Shaping a helical minibinder against S-adenosylmethionine decarboxylase

The target is a bacterial S-adenosylmethionine decarboxylase proenzyme: MTDRSHPPRPAGIVTAAHAQTPPPPPSRGSLSLVLGRHLLVDFTGCAPALLDDLEHVRVSLLEAVRRSGATIITHVFHQFSPQGITGVVVIAESHVAIHTWPEHGYAAVDIFTCSPTIRPEPVQECLREAFAAEQSHVALVERGI

The starting binder has 82 residues: GNEELLDKFEKVLITLAEYATRKDGSPEMRQAARDALARIAAARREARENGLSAREIIRLFEELLEDIILEFRRIALRRRRQ

Predicted structure:
Amino acid sequence: MTDRSHPPRPAGIVTAAHAQTPPPPPSRGSLSLVLGRHLLVDFTGCAPALLDDLEHVRVSLLEAVRRSGATIITHVFHQFSPQGITGVVVIAESHVAIHTWPEHGYAAVDIFTCSPTIRPEPVQECLREAFAAEQSHVALVERGI
Amino acid sequence: GNEELLDKFEKVLITLAEYATRKDGSPEMRQAARDALARIAAARREARENGLSAREIIRLFEELLEDIILEFRRIALRRRRQ
């Protein structure tokens, strides 16, 4: 049974996305069929201290988002007791969320983008380095009609 | 505490709504922004009245943020196609 003081994985973001939307049917290639995409990046084998350093997590995520070519509108970060951080960065027509579990060496990042011009690779590479992650995994979930 | 977290998320969502109407001043976007502001206020009342934990507040507002972003995107895409 998980301890209530630990931040849970963001089950609503990841689990709901996997369960809710089939891919839109093919059409004439119109972008109106895909309204947004969740790029779900899991980082494992991270250094626990780096995942529980609020300023480090904040600076690292903001820098990673800037390198992706996004314009940041606003953001919020919160550190849980006894450990773990959640952050949300709002960009034009998109957002990036991060949740960390220092006790598991694990960070979950959700890049929800409505624009094809935002690339996830800079976020993945920046954060792998910033968190000293041993591995990362990426999954894609599309949202639309 | 939790009041500070509520203030931060409310400000995030209000900022998003203001940005959207500045970028797209159409009647449809302005109405969507007003609806978003009403939802933000309702979510804040729910969090206070039900004594939501920090994790519950974050989950509530992340879900609200995603809904608002998708609605603004739908409006923007319809206008680009017209």

The site is mostly strand. The binder's first helix lies over the target's Thr74, Val76, Val88 and Val90, while its third runs from the target's Phe80 past His99, His95 and Phe112 to Glu93. All structures and binding outcomes here come from prediction, not measurement. Each variant changes binder residues in the parent sequence, the best design so far, and is compared with it.

Q: What happens on changing leucine 65 to methionine and alanine 76 to valine?

A: The pair is predicted to be harmless, without improving on the parent. Met65 keeps leucine's contacts with the target's Val90 and His95 and adds Val88, while the binder's Val76 loses alanine's faint touch on Glu93. Neither is kept.

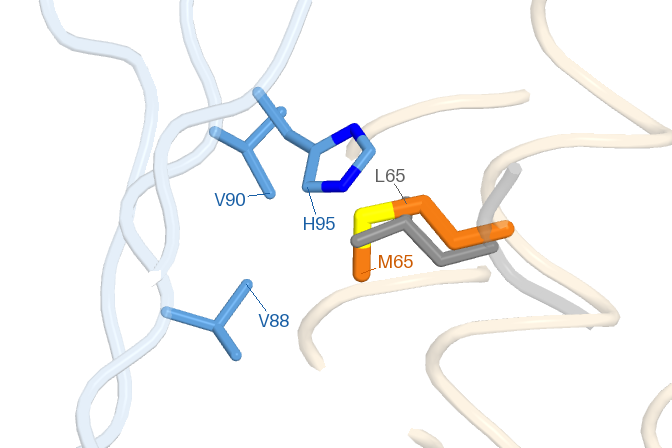
Leucine 65 to methionine beside Val88, Val90 and His95, with the old side chain gray, the new one orange and target residues blue. In every panel, a dashed line is a polar contact in that particular model; a bond that most other predictions lack is treated as absent in the text.

Q: How about glutamate 63 to aspartate and isoleucine 69 to glutamine?

A: This variant is expected to enhance affinity greatly and becomes the parent sequence. Ile69 only packed against the target's Glu93, Ser94, His95 and Phe112. Gln69 gives up Phe112 but hydrogen bonds to His95 and the backbone of Ala92 and Ser94. Position 63 has no steady contact either way, so the likelier cause is an amide satisfying polar groups that isoleucine cannot.

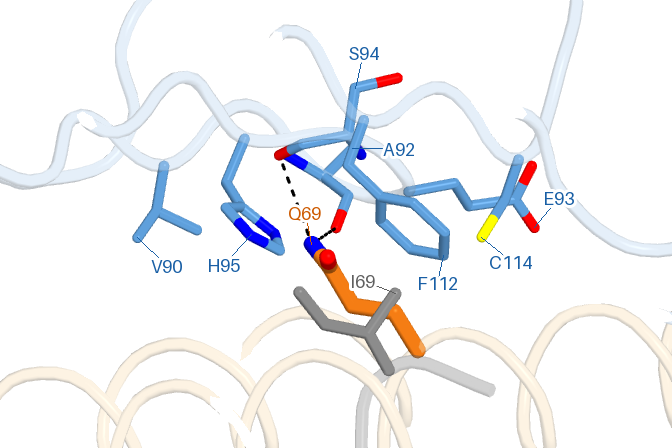
Isoleucine 69 to glutamine, near the target's Ala92, Glu93, Ser94 and His95.

Q: What does glutamate 62 to tryptophan do?

A: It underperforms badly in silico. Glu62 hydrogen bonds to the target's His99. Tryptophan trades that bond for packing along Thr86 to Val88 and on Ala97, and the binder's Phe9 loses Val88. The ring may crowd its neighbor while leaving the histidine without its partner.

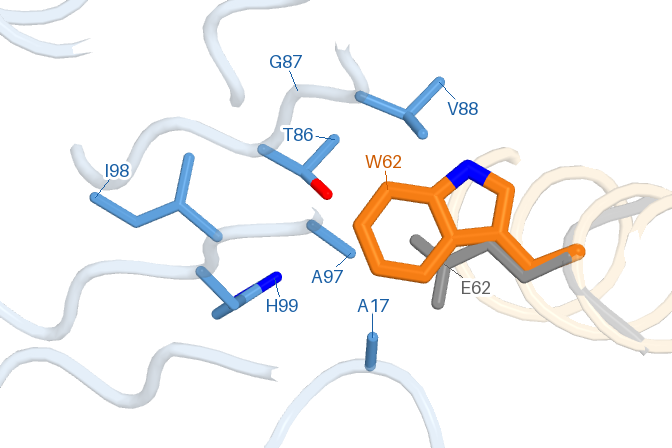
Glutamate 62 to tryptophan, with the target's Thr86, Val88, Ala97 and His99.

Q: And glutamine 69 to lysine?

A: A large reduction in affinity is expected. Lysine still bonds to the target's backbone, now including Ile91, but loses the hydrogen bond to His95. Glutamine can both donate and accept hydrogen bonds, whereas lysine only donates and brings a charge that may be costly to bury.

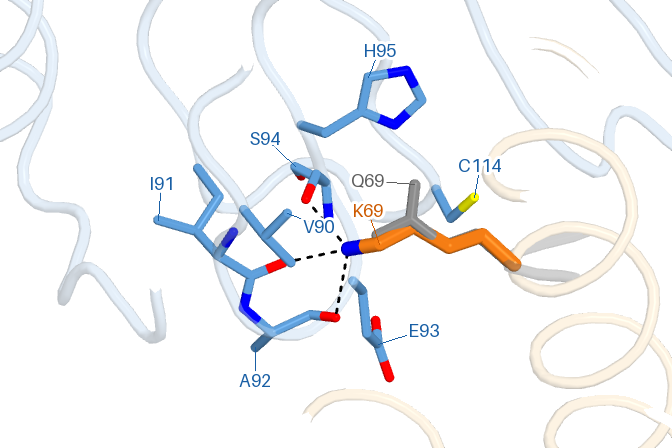
Glutamine 69 to lysine, beside the target's Ile91 to His95.

Q: What comes of asparagine 50 to phenylalanine, leucine 52 to glutamine, leucine 65 to lysine and glutamate 66 to lysine?

A: Together they are predicted to be very harmful, and no reliable binding arrangement emerges. In the parent, positions 50 and 52 make no steady contact, Leu65 packs on the target's Val90 and His95, and Glu66 pairs with His38 and Arg143. Positive charges facing valine and arginine are plausible culprits, though the changes cannot be separated.

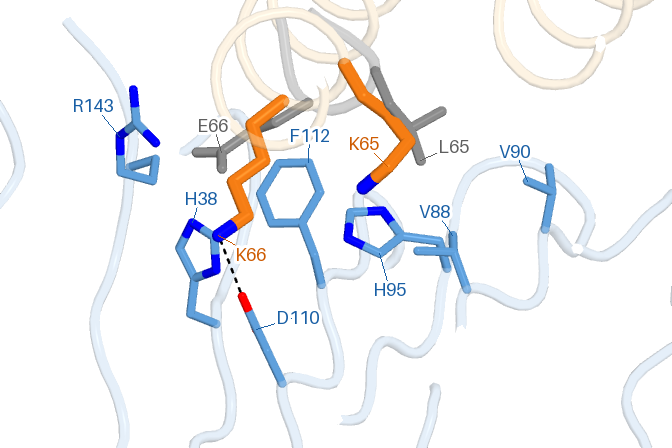
Glutamate 66 and leucine 65 to lysine, with the target's His38, Val90, His95 and Arg143.

Q: How does valine 12 to leucine fare?

A: It outperforms the parent in silico and is carried forward. Valine reaches the target's Thr74 and Val76, and leucine adds His75 and Val90. The longer side chain probably fills this largely nonpolar patch better.

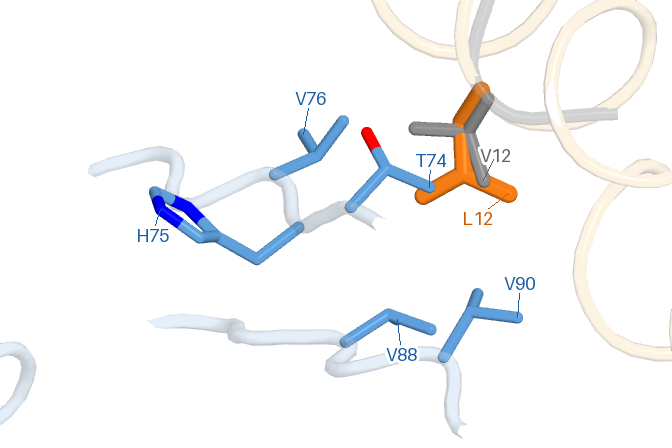
Valine 12 to leucine, over the target's Thr74, His75, Val76 and Val90.

Q: What about alanine 54 to isoleucine?

A: Predicted affinity is essentially unchanged, so alanine stays. Isoleucine keeps the target's Phe80 and adds His78, but that extra packing brings no evident benefit.

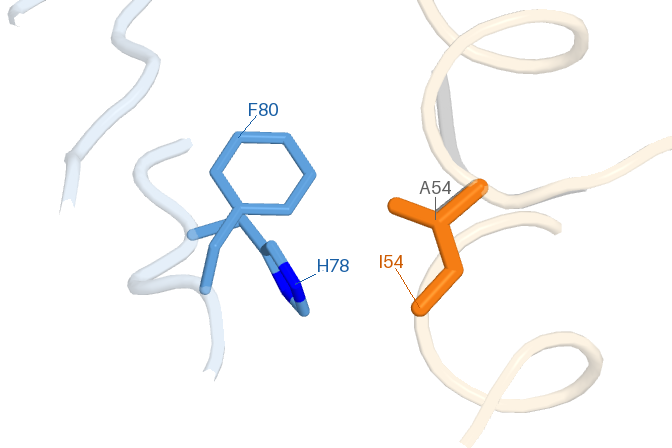
Alanine 54 to isoleucine by the target's His78 and Phe80, with the old binder laid onto the new pose.

Q: And arginine 73 to lysine?

A: The change is predicted to be harmless but no better, and is not kept. Lysine preserves the salt bridge to the target's Glu93 and the backbone bond to Cys114. It loses packing on Leu35 and Ser115, which seems dispensable.

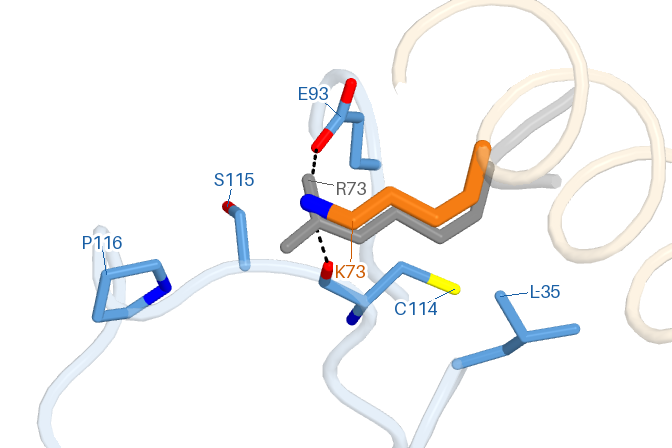
Arginine 73 to lysine, near the target's Leu35, Glu93, Cys114 and Ser115.

Q: What follows from leucine 12 to valine with tyrosine 19 to asparagine?

A: The pair is expected to reduce affinity. Val12 gives up the target's His75 and Val90, and Asn19 keeps Ile73 but loses Ala92. Undoing the earlier gain at position 12 could be explanation enough, so the cost of asparagine is unclear.

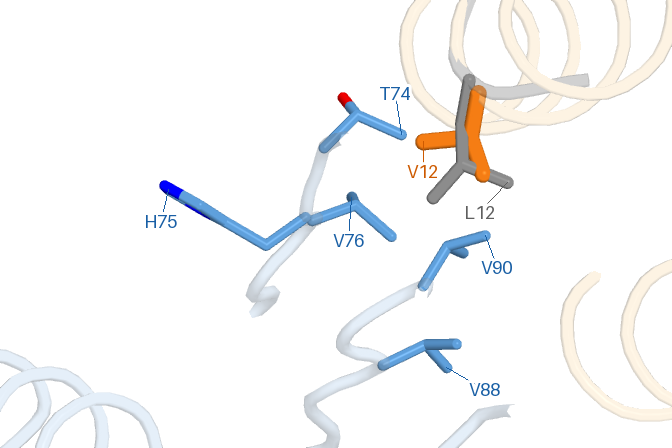
Leucine 12 to valine, with the target's Thr74, His75, Val76 and Val90.

Q: What does leucine 12 to phenylalanine bring?

A: It underperforms in silico. The ring keeps leucine's contacts and reaches the target's Val88, but the binder's Phe9 loses that same valine. The extra bulk may simply displace a neighbor.

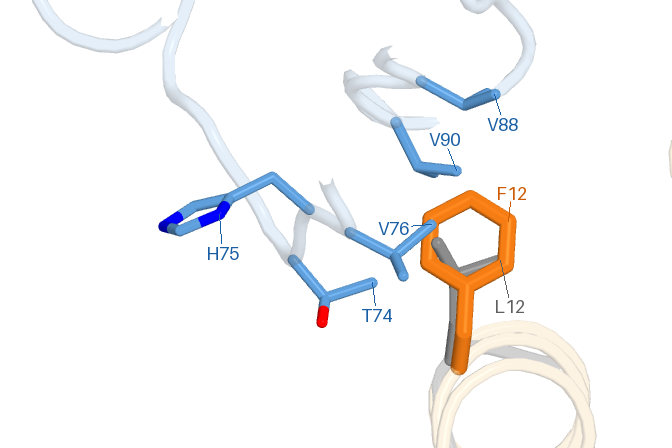
Leucine 12 to phenylalanine, over the target's Val76, Val88 and Val90.

Q: How about leucine 16 to alanine, alanine 54 to glutamate, arginine 55 to tryptophan and arginine 73 to alanine?

A: The set is predicted to be helpful and becomes the parent sequence. Both 54 and 55 keep the target's Phe80, while Glu54 adds a hydrogen bond to His78 and Trp55 spreads onto Pro7 and His99. Ala16 loses Ala92 and only grazes Val90, and Ala73 retains just packing on Cys114. Gains around Phe80 may outweigh these losses, but no single change can take the credit.

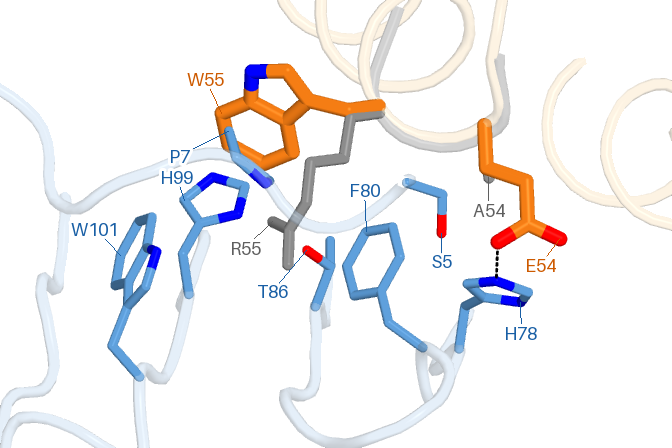
Arginine 55 to tryptophan and alanine 54 to glutamate, with the target's Pro7, His78, Phe80 and His99.

Q: What happens with phenylalanine 9 to leucine, leucine 12 to methionine, tyrosine 19 to phenylalanine and leucine 70 to phenylalanine?

A: The variant performs about like its parent in silico and is set aside. Leu9 loses the target's Val88 and barely reaches Val76, Met12 loses His75, Phe70 loses Phe112, and Phe19 packs as tyrosine did. New contacts elsewhere, including a salt bridge from the binder's Asp67 to the target's Arg143, may compensate.

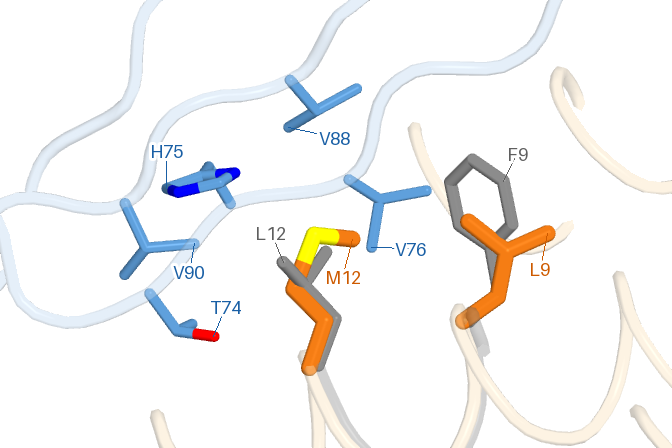
Leucine 12 to methionine and phenylalanine 9 to leucine, near the target's Val76, Val88 and Val90.

Q: And arginine 59 to glutamate with glutamate 66 to aspartate?

A: No clear shift in affinity is expected, and the parent stays. Position 59 loses a marginal touch on the target's His99. The shorter Asp66 leaves His38, Phe112 and Arg143 and hydrogen bonds to His95 instead, suggesting that an acid here has alternative partners.

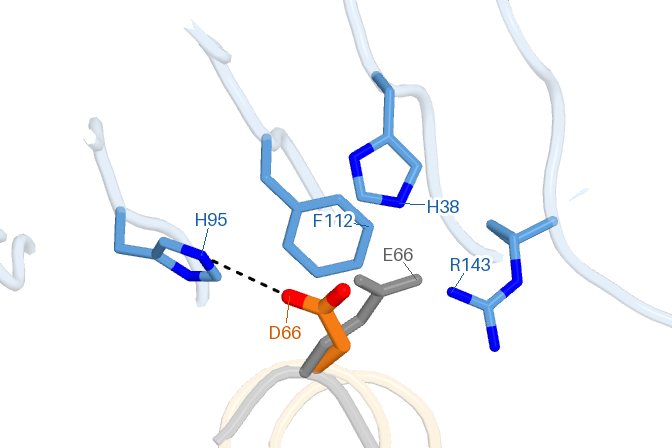
Glutamate 66 to aspartate, among the target's His38, His95, Phe112 and Arg143.

Q: What comes of lysine 8 to leucine, leucine 12 to tyrosine, isoleucine 58 to histidine and leucine 77 to phenylalanine?

A: The combination is predicted to be strongly harmful. Tyr12 loses the target's Thr74 and His75, and the binder's Phe9 again loses Val88, echoing the earlier ring at 12. His58 trades Phe80 for His99, Leu8 stays on Val76, and Phe77 adds Leu35. Crowding at 12 is a suspect, though not an isolated one.

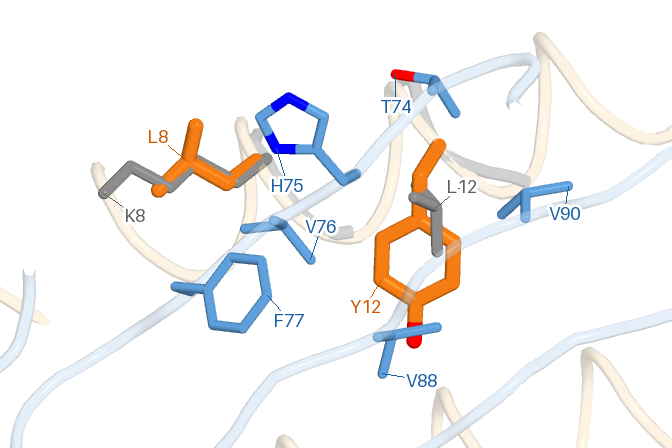
Leucine 12 to tyrosine and lysine 8 to leucine, by the target's Thr74, Val76 and Val88.

Q: How does leucine 12 to glycine fare?

A: It is expected to reduce affinity. Of leucine's broad contact with the target, only a brush with Thr74 remains. Glycine probably leaves a gap over the valines and may also weaken the helix.

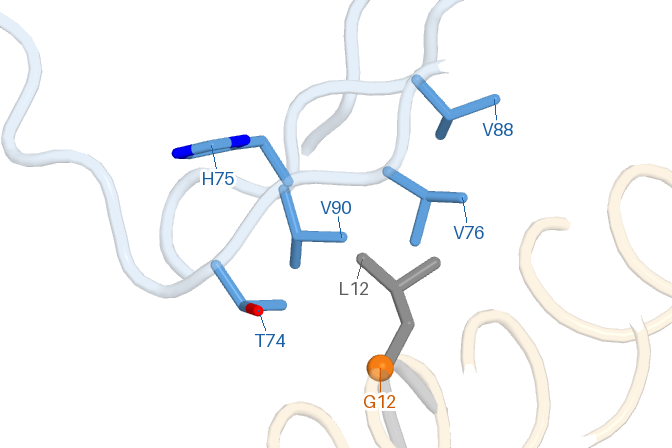
Leucine 12 to glycine, with the target's Thr74, Val76, Val88 and Val90.

Q: What about tyrosine 19 to leucine, glutamine 69 to phenylalanine, leucine 70 to glycine and leucine 77 to valine?

A: This variant underperforms by a wide margin in silico. Phe69 cannot make glutamine's hydrogen bonds to the target's Ser94 and His95, and Gly70 abandons Leu35, Phe112 and Arg143. Leu19 loses Ile73, and Val77 swaps Leu33 for Leu35. Losing the bonds at 69 fits earlier results, but the blame may be shared.

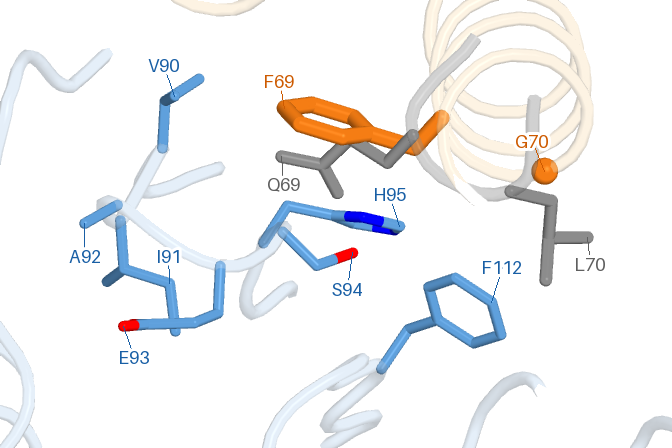
Glutamine 69 to phenylalanine and leucine 70 to glycine, near the target's Ser94, His95 and Phe112.

The best design overall carries Leu12, Ala16, Glu54, Trp55, Asp63, Gln69 and Ala73, and far outperforms the start in silico, with a confidently modelled interface: GNEELLDKFEKLLITAAEYATRKDGSPEMRQAARDALARIAAARREARENGLSEWEIIRLFEDLLEDIQLEFARIALRRRRQ

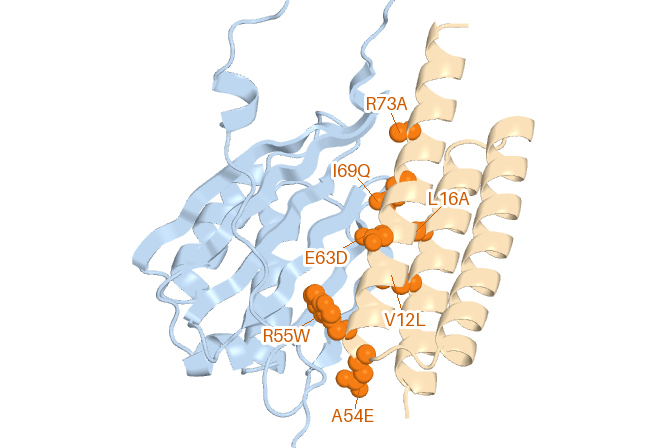
The final complex, with the target pale blue, the binder pale orange and side chains that differ from the start as orange spheres.

The predictions favor a medium-sized aliphatic residue, notably leucine, at binder position 12, covering the target's Val76, Val88 and Val90. They favor glutamine at 69 for the target's Ser94 backbone and His95, and glutamate at 62 for His99. Either acid appears to serve at 66. The binder's Glu54 and Trp55 around the target's Phe80 are favored as part of a group, while position 73 seems not to need its charge.

The predictions argue against rings or very small residues at 12, tryptophan at 62 and lysine at 69. Less certainly, they disfavor lysines at 65 and 66, and phenylalanine at 69 alongside glycine at 70. On this target, matching size and hydrogen bonding appears to matter more than simply adding contact.